# Designing a minibinder for a phage tail terminator family protein

Our target is a phage tail terminator family protein from Clostridioides mangenotii.

Target sequence: MINRLIDGISIRLNELFGDDYNIYTETVEQGFKEPCFFIKSLDPSKTQYPNKQSLREYLFDVMYFPESNDTNSEINSVTEDLFEGLEVIELLNGDLKQGIGMHAETVDDKLHFIVNYNVIVRKIEQYENMEALEIYQNIKE

Starting minibinder: GPTYPSLEALEADYQRRISGIFPLLREAERALRADDSDASRRRVEEVKQEIVEAVHDRSMAWLAL

Computed backbone of the complex, before any changes:
């Protein structure tokens, strides 16, 4: 699942920003070529949450490294594009995933965009109807 | 954990909590750039774990609404 989400985010970033923005998922010896994105998976501690088996969270820090000369305006524009563009992503298998818990903060001219693509397992009514657990995106209109 | 009277109150508290972590991340990342060591790397990961906990607590509080 984590790799499918990384692929989905990467494809979506390319759709939003085009080929002039490199997308990294791991560090490289030669360093990053700016402007670029770096997608970091944040793994929840498995020993800190008693209900972890009923909760499937896939957290990411989508980092943006601007060119040195285009900081505040570029970061603000990228931030707005990420809030809209990463709200829903499509995985390679056609599944749609909604981003929740989104938060953006600039730290020393680097953007951190926090997003969770997990589904929270809801136990209400579905055990009675189908004897099956349906996983829903946490969408409330 | 805490309970909230509305989704808006939950979200406001989450945003306040996560924004309070980022000054720690800034200091940890500056320390790593100044001296790339096991200690400075571990400190960055500790701060990222606080972010993970804030996101998880948001999810649990939402389920309790």
């Amino acid at each position: 699942m984590i790799n499918r989400l990384i692929d989905g985010i990467s494809i979506r970033l390319n759709e939003l920003f085009g080929d002039d923005y490199n997308i990294y998922t791991e560090t490289v010896e030669q360093g990053f070529k700016e402007p670029c994105f770096f997608i970091k998976s944040l793994d929840p501690s498995k020993t800190q949450y008693p209900n972890k088996q009923s909760l499937r969270e896939y957290l990411f820090d989508v980092m943006y490294f601007p060119e040195s000369n285009d900081t505040n305006s570029e970061i603000n524009s990228v931030t707005e594009d990420l809030f809209e563009g990463l709200e829903v992503i499509e995985l390679l298998n056609g599944d749609l995933k909604q981003g929740i818990g989104m938060h953006a903060e600039t730290v020393d001219d680097k953007l951190h965009f926090i997003v969770n693509y997990n589904v929270i397992v809801r136990k209400i009514e579905q055990y009675e109807n189908m004897e099956a657990l349906e996983i829903y995106q946490n969408i409330k209109e | 954990g805490p309970t909230y009277p509305s989704l808006e109150a939950l979200e406001a508290d989450y945003q306040r909590r996560i924004s309070g972590i980022f000054p720690l991340l800034r200091e940890a990342e500056r320390a790593l750039r100044a001296d790339d060591s096991d200690a400075s790397r571990r400190r960055v990961e500790e701060v990222k774990q606080e972010i993970v906990e804030a996101v998880h607590d948001r999810s649990m509080a939402w389920l309790a609404l």

Nothing here is measured in a lab: every structure and every effect comes from a computer prediction.

## 1. L to A at position 63

We begin near the end of the binder's second helix, where L63 rests against the target's I120, and mutate it from L to A. Bottom line: much poorer predicted binding, and the starting design remains our baseline.

The model cannot place this variant reliably, so we have no new contacts to inspect. Alanine keeps only a methyl group of leucine's side chain, and the loss of nonpolar surface is a plausible cause.

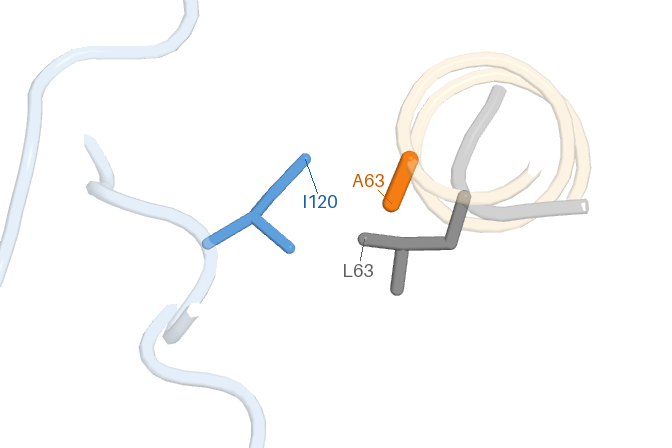
L to A at position 63 near target I120, with the variant laid onto the earlier pose, the old side chain gray, the new one orange and target residues blue. Each close-up shows one of several predicted models, with close polar atoms joined by dashes; the text counts only contacts that most of the models share.

## 2. I to M at position 51

Further back along that helix, I51 touches the target's I114, a hydrophobic strand residue. We change I to M. Carrying this mutation, the binder is predicted to attach far less firmly, so the baseline stays.

No trustworthy complex emerges. Methionine is also hydrophobic, but it is longer, unbranched and more flexible, which suggests that shape matters here.

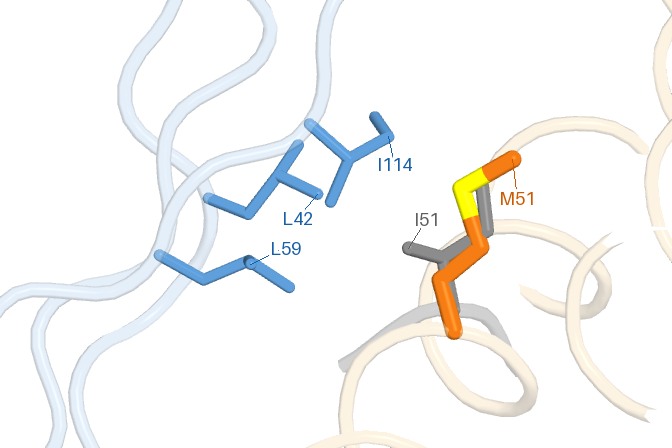
I to M at position 51, with target L42, L59 and I114.

## 3. E to K at position 29

Now look at the first helix. The binder's E29 forms a salt bridge with target K110 and a hydrogen bond with target H112, and we mutate it from E to K. The predicted effect on binding is a severe impairment, and we leave the mutation behind.

The placement becomes uncertain, but the chemistry offers a likely reason. Reversing the charge would remove the salt bridge and put one lysine opposite another.

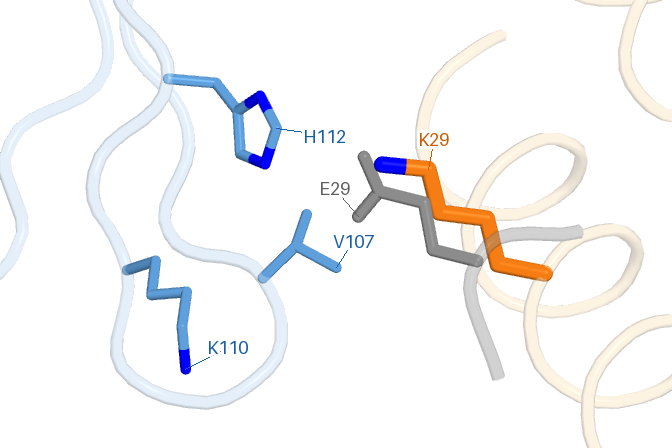
E to K at position 29, with target V107, K110 and H112.

## 4. R to H at position 30, D to N at position 57

This round has two mutations: R to H at position 30 and D to N at position 57. The binder's R30 lies against target D108 and forms a salt bridge with it, while its D57, on the second helix, has no consistent target partner. Relative to the baseline, the pair raises predicted affinity, and we carry both forward.

H30 now hydrogen-bonds to D108, and the binder's R26 gains a salt bridge to that same loop residue. N57 still makes no lasting contact. Perhaps the smaller histidine lets R26 reach the aspartate, or perhaps removing a negative charge helps. We cannot credit either mutation alone.

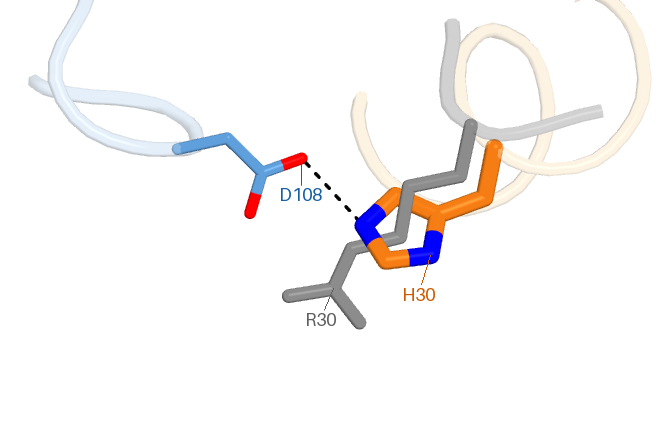
R to H at position 30, with target D108.

## 5. V to F at position 55

V55, in the middle of the second helix, nestles against the target's L59 and N116. We replace V with F. Bottom line: binding is predicted to be far poorer, and we keep the valine.

The model finds no convincing arrangement. My reading is that a phenyl ring needs more room than this spot allows, and would push the helix off the target's strands.

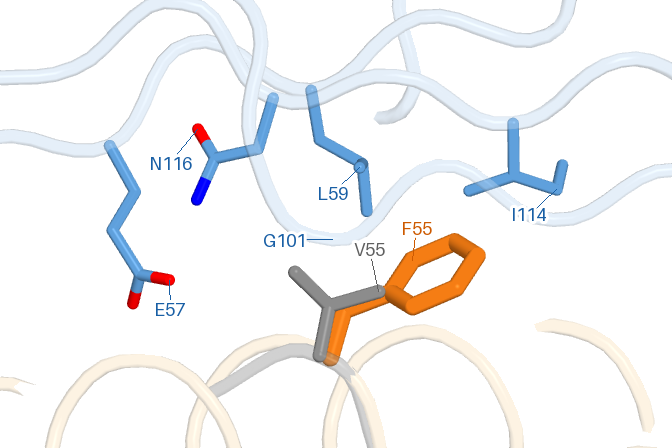
V to F at position 55, with the variant laid onto the earlier pose beside target E57, L59, G101, I114 and N116.

## 6. I to L at position 51

Let's return to I51, the neighbor of target I114, and change I to L. With leucine here, the binder is expected to hold on much less firmly. The baseline is unchanged.

Again the complex is too uncertain to read. Notice that leucine has the same atoms as isoleucine, with the branch one carbon further out. Together with the methionine result, this suggests a preference for branching close to the backbone, though it could reflect the binder's own packing as well as the interface.

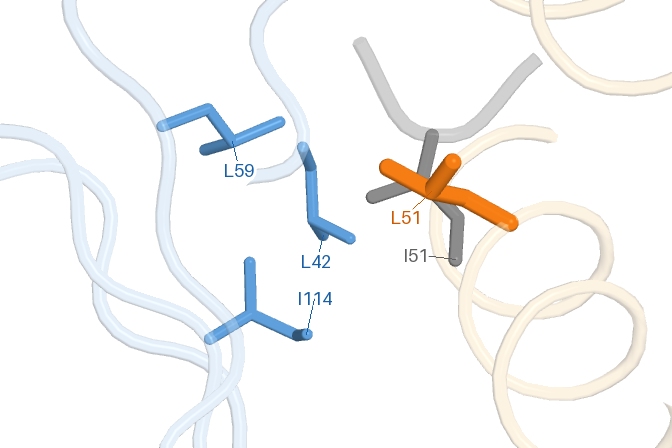
I to L at position 51, with target L42, L59 and I114.

## 7. E to R at position 53, W to R at position 62

Here we make two mutations on the second helix, E to R at position 53 and W to R at position 62. E53 has no regular contact with the target, whereas W62 in the current baseline leans on target I120, Q137 and E141. The prediction for the pair is a major impairment, so neither is kept.

We get no dependable structure. The mutations remove a broad aromatic surface and make the helix considerably more positive, and this round cannot separate those effects.

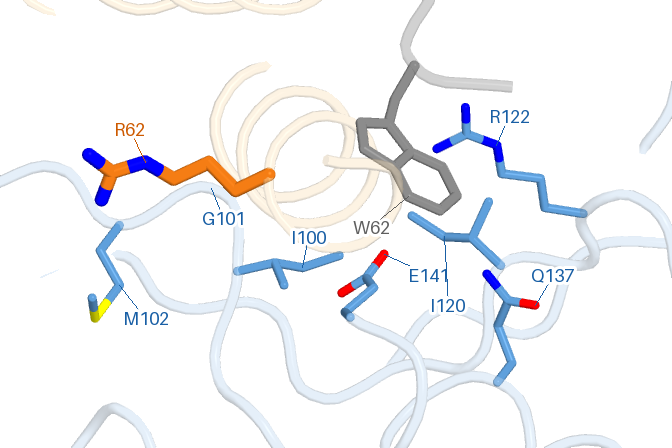
W to R at position 62, with the variant laid onto the earlier pose beside target I100, G101, M102, I120, R122, Q137 and E141.

## 8. V to M at position 52

The binder's V52 sits against a hydrophobic patch formed by target L42 and L59. We mutate V to M. Against the baseline, this sharply lowers predicted affinity, and valine stays.

The model loses track of where the binder belongs. As at position 55, a compact side chain probably lets the helix lie close, and a longer one may crowd it.

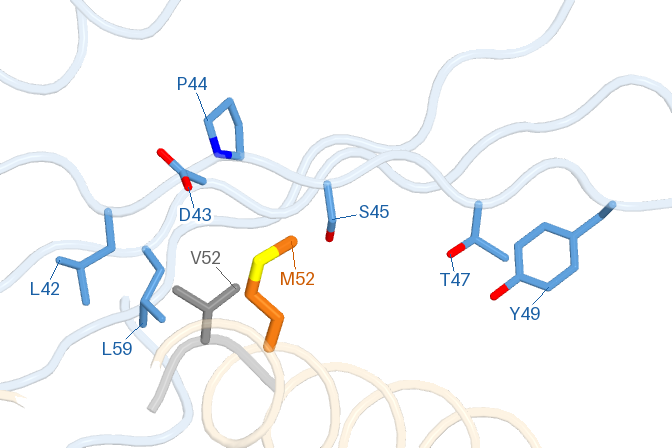
V to M at position 52, with target L42, D43, P44, S45, T47, Y49 and L59.

## 9. Q to M at position 15

Back on the first helix, Q15 hydrogen-bonds to the backbone of target M102 and to target H103. We change Q to M. Bottom line: far poorer predicted binding, and we discard the mutation.

There is no reliable complex to examine. Methionine is about the size of glutamine but lacks its amide, so the likely cost is the hydrogen bonding that fixes this end of the helix.

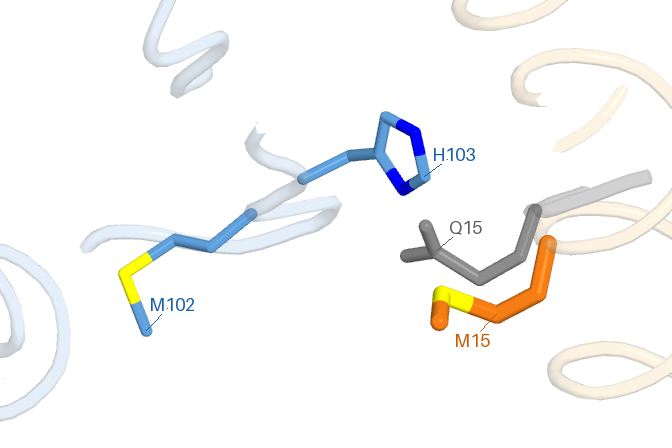
Q to M at position 15, with target M102 and H103.

## 10. W to R at position 62

Now we take W to R at position 62 by itself, replacing the ring that meets target I120, Q137 and E141. Carrying just this mutation, the binder is predicted to attach much less firmly, so we keep the tryptophan.

The placement is again unresolved, and we learn that this mutation is enough to cause a loss like that in round 7. You might imagine arginine pairing with E141, but a flexible, charged chain apparently cannot stand in for the flat ring.

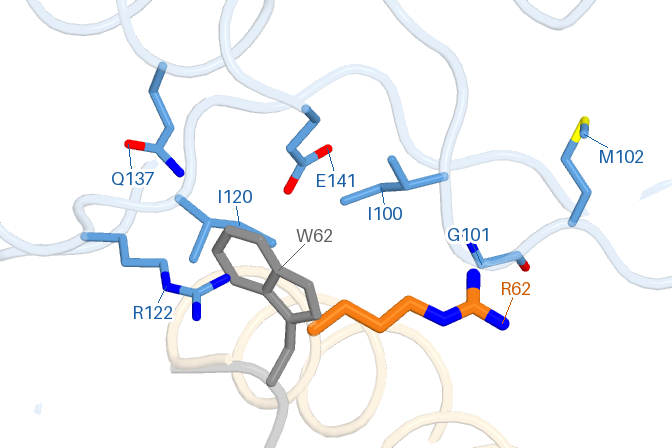
W to R at position 62, with the variant laid onto the earlier pose beside target I100, G101, M102, I120, R122, Q137 and E141.

## 11. L to Q at position 65

L65 is the binder's C-terminal residue, just beyond the second helix, and has no persistent contact with the target. We mutate L to Q. The predicted effect is an improvement in binding, and this becomes our baseline.

Q65 does not engage the target either, and the binder's W62 and L63 actually lose their contacts with target I120. A polar residue may suit an exposed tip, but the contacts do not explain this gain.

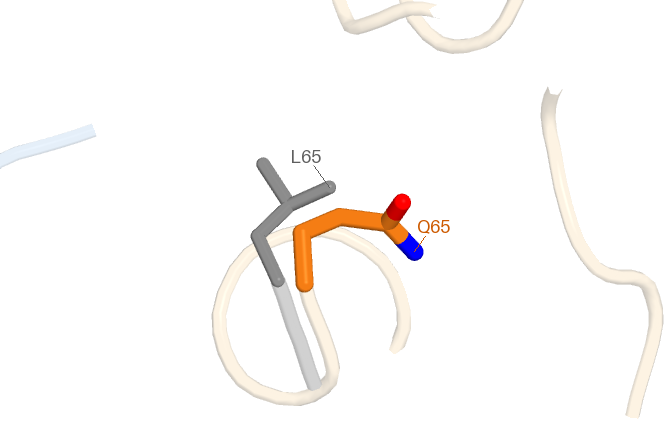
L to Q at position 65, with no target residue close enough to be drawn.

## 12. F to M at position 22, L to E at position 63

Next we combine F to M at position 22 with L to E at position 63. F22, on the first helix, spreads across target H103, E105, V107, H112 and I114, while L63 now only grazes target L55. Compared with the baseline, predicted affinity drops steeply, and both mutations are dropped.

The model offers no credible placement. Losing such a central ring is an obvious suspect, but position 63 also responds badly to alanine and may dislike a charge. Either mutation could be responsible.

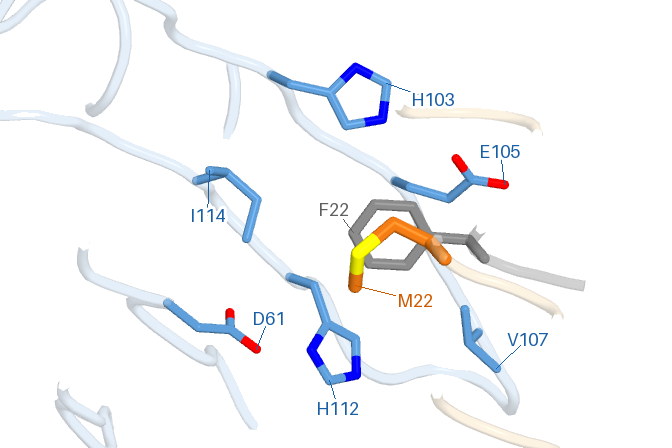
F to M at position 22, with target D61, H103, E105, V107, H112 and I114.

## 13. S to Y at position 19, L to F at position 25

Both mutations here are on the first helix: S to Y at position 19 and L to F at position 25. S19 hydrogen-bonds to target E105, and L25 just brushes target H112. Bottom line for the pair: much poorer binding in the prediction, with the baseline left in place.

We cannot trust the resulting complex. Added rings could crowd this face, and tyrosine would hold its hydroxyl much further out than serine does, but neither mutation is tested alone.

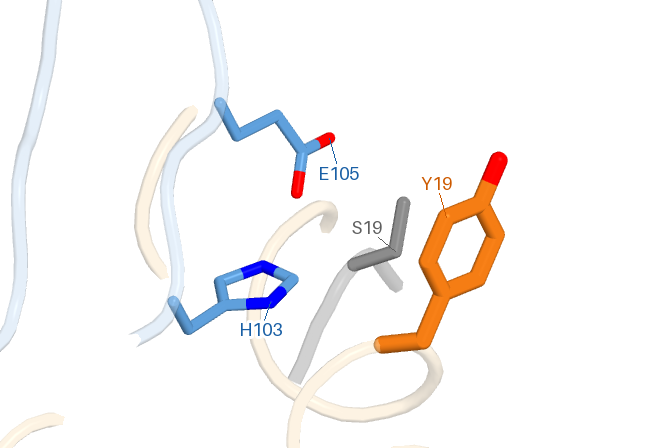
S to Y at position 19, with target H103 and E105.

## 14. E to R at position 53

We now try E to R at position 53 alone. Recall that this binder glutamate has no stable partner on the target. With the arginine, the binder is expected to attach far less firmly, and we keep the glutamate.

The binder adopts a different pose, in which R53 makes only a glancing contact with target E105. The charge reversal may disturb the binder's own helices or its overall electrostatics, though the contacts cannot tell us. A position can evidently matter without touching the target.

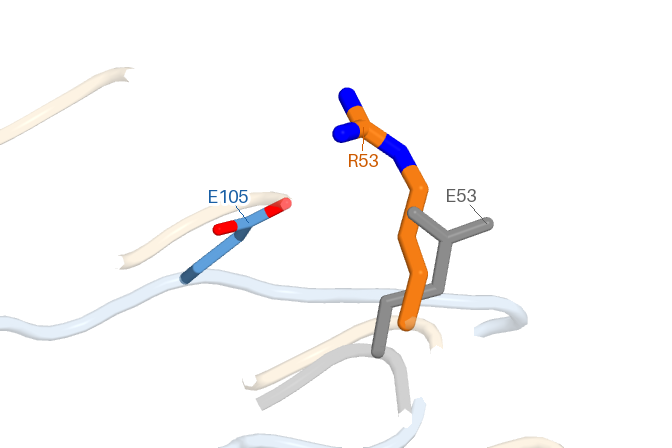
E to R at position 53 near target E105, with the old binder laid onto the new pose.

## 15. K to Y at position 48

Earlier in the second helix, the binder's K48 makes only light contact with target K40 and L42. We mutate K to Y. The predicted effect on binding is a large improvement, and we adopt this as the baseline.

Y48 lies against target K40, L42 and D61, and hydrogen-bonds to D61. The binder's I51 also regains its contact with target I114. Tyrosine seems well matched to this mixed surface: its ring covers the leucine and the lysine's carbon chain, while its hydroxyl reaches the aspartate. Removing a positive charge beside K40 may help too.

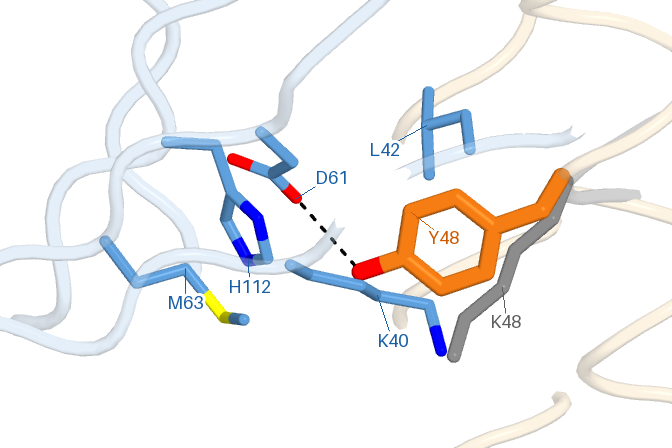
K to Y at position 48, with target K40, L42, D61, M63 and H112.

## 16. R to K at position 33, L to M at position 63

We pair R to K at position 33 with L to M at position 63. R33, on the first helix, forms a salt bridge with target D108 but also sits near the like-charged K110. L63 by now has no consistent target contact. Together, the mutations keep predicted affinity about at baseline, so we adopt neither.

K33 loses steady contact with the target. M63 settles against target Y49 and L55, while the binder's W62 loses its contact with target E141. Gains and losses may cancel, or each may be small.

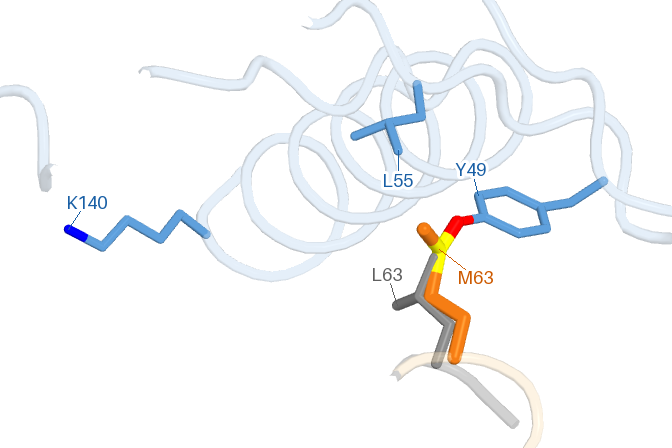
L to M at position 63, with target Y49, L55 and K140.

## What this target wants

Our best design comes from round 15. It carries R to H at position 30, K to Y at position 48, D to N at position 57 and L to Q at position 65. Its interface is confidently modelled, and it is predicted to bind far better than the start.

Best design: GPTYPSLEALEADYQRRISGIFPLLREAEHALRADDSDASRRRVEEVYQEIVEAVHNRSMAWLAQ

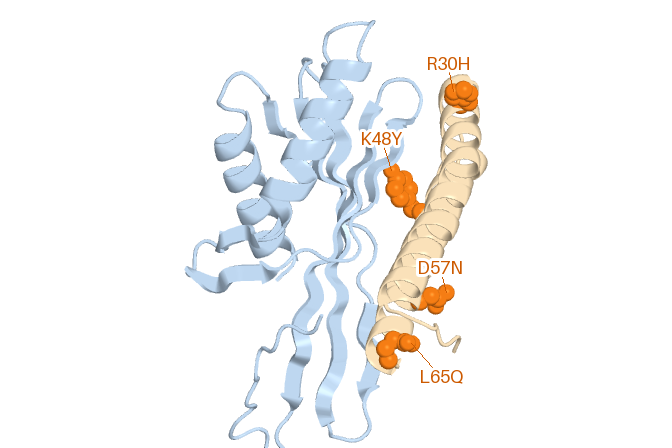
The whole final complex, with the target pale blue, the binder pale orange and the side chains that differ from the start as orange spheres.

The predictions favor two helices lying closely across the target's strands, with compact, branched side chains at binder positions 51, 52 and 55 against target I114, L42 and L59. Around them they favor rings: Y48 beside target K40, L42 and D61, and W62 near target E141. F22 also covers a broad central patch, although its role is not tested alone.

At the polar edges, the predictions favor Q15 for hydrogen bonding to target M102 and H103, and an acidic residue at position 29 opposite target K110. In the best design, binder R26, H30 and R33 surround target D108, S19 meets target E105, and H56 and S59 hydrogen-bond to target E57. Glutamine is preferred to leucine at position 65, and position 63 seems to suit a sizeable nonpolar side chain.

Finally, the predictions argue against enlarging positions 52 or 55, reshaping I51, removing the amide at 15, replacing W62 with arginine, or reversing the charge at 29 or 53. The large predicted gain comes at a lightly engaged position, given a side chain that matches both the nonpolar and the polar groups facing it.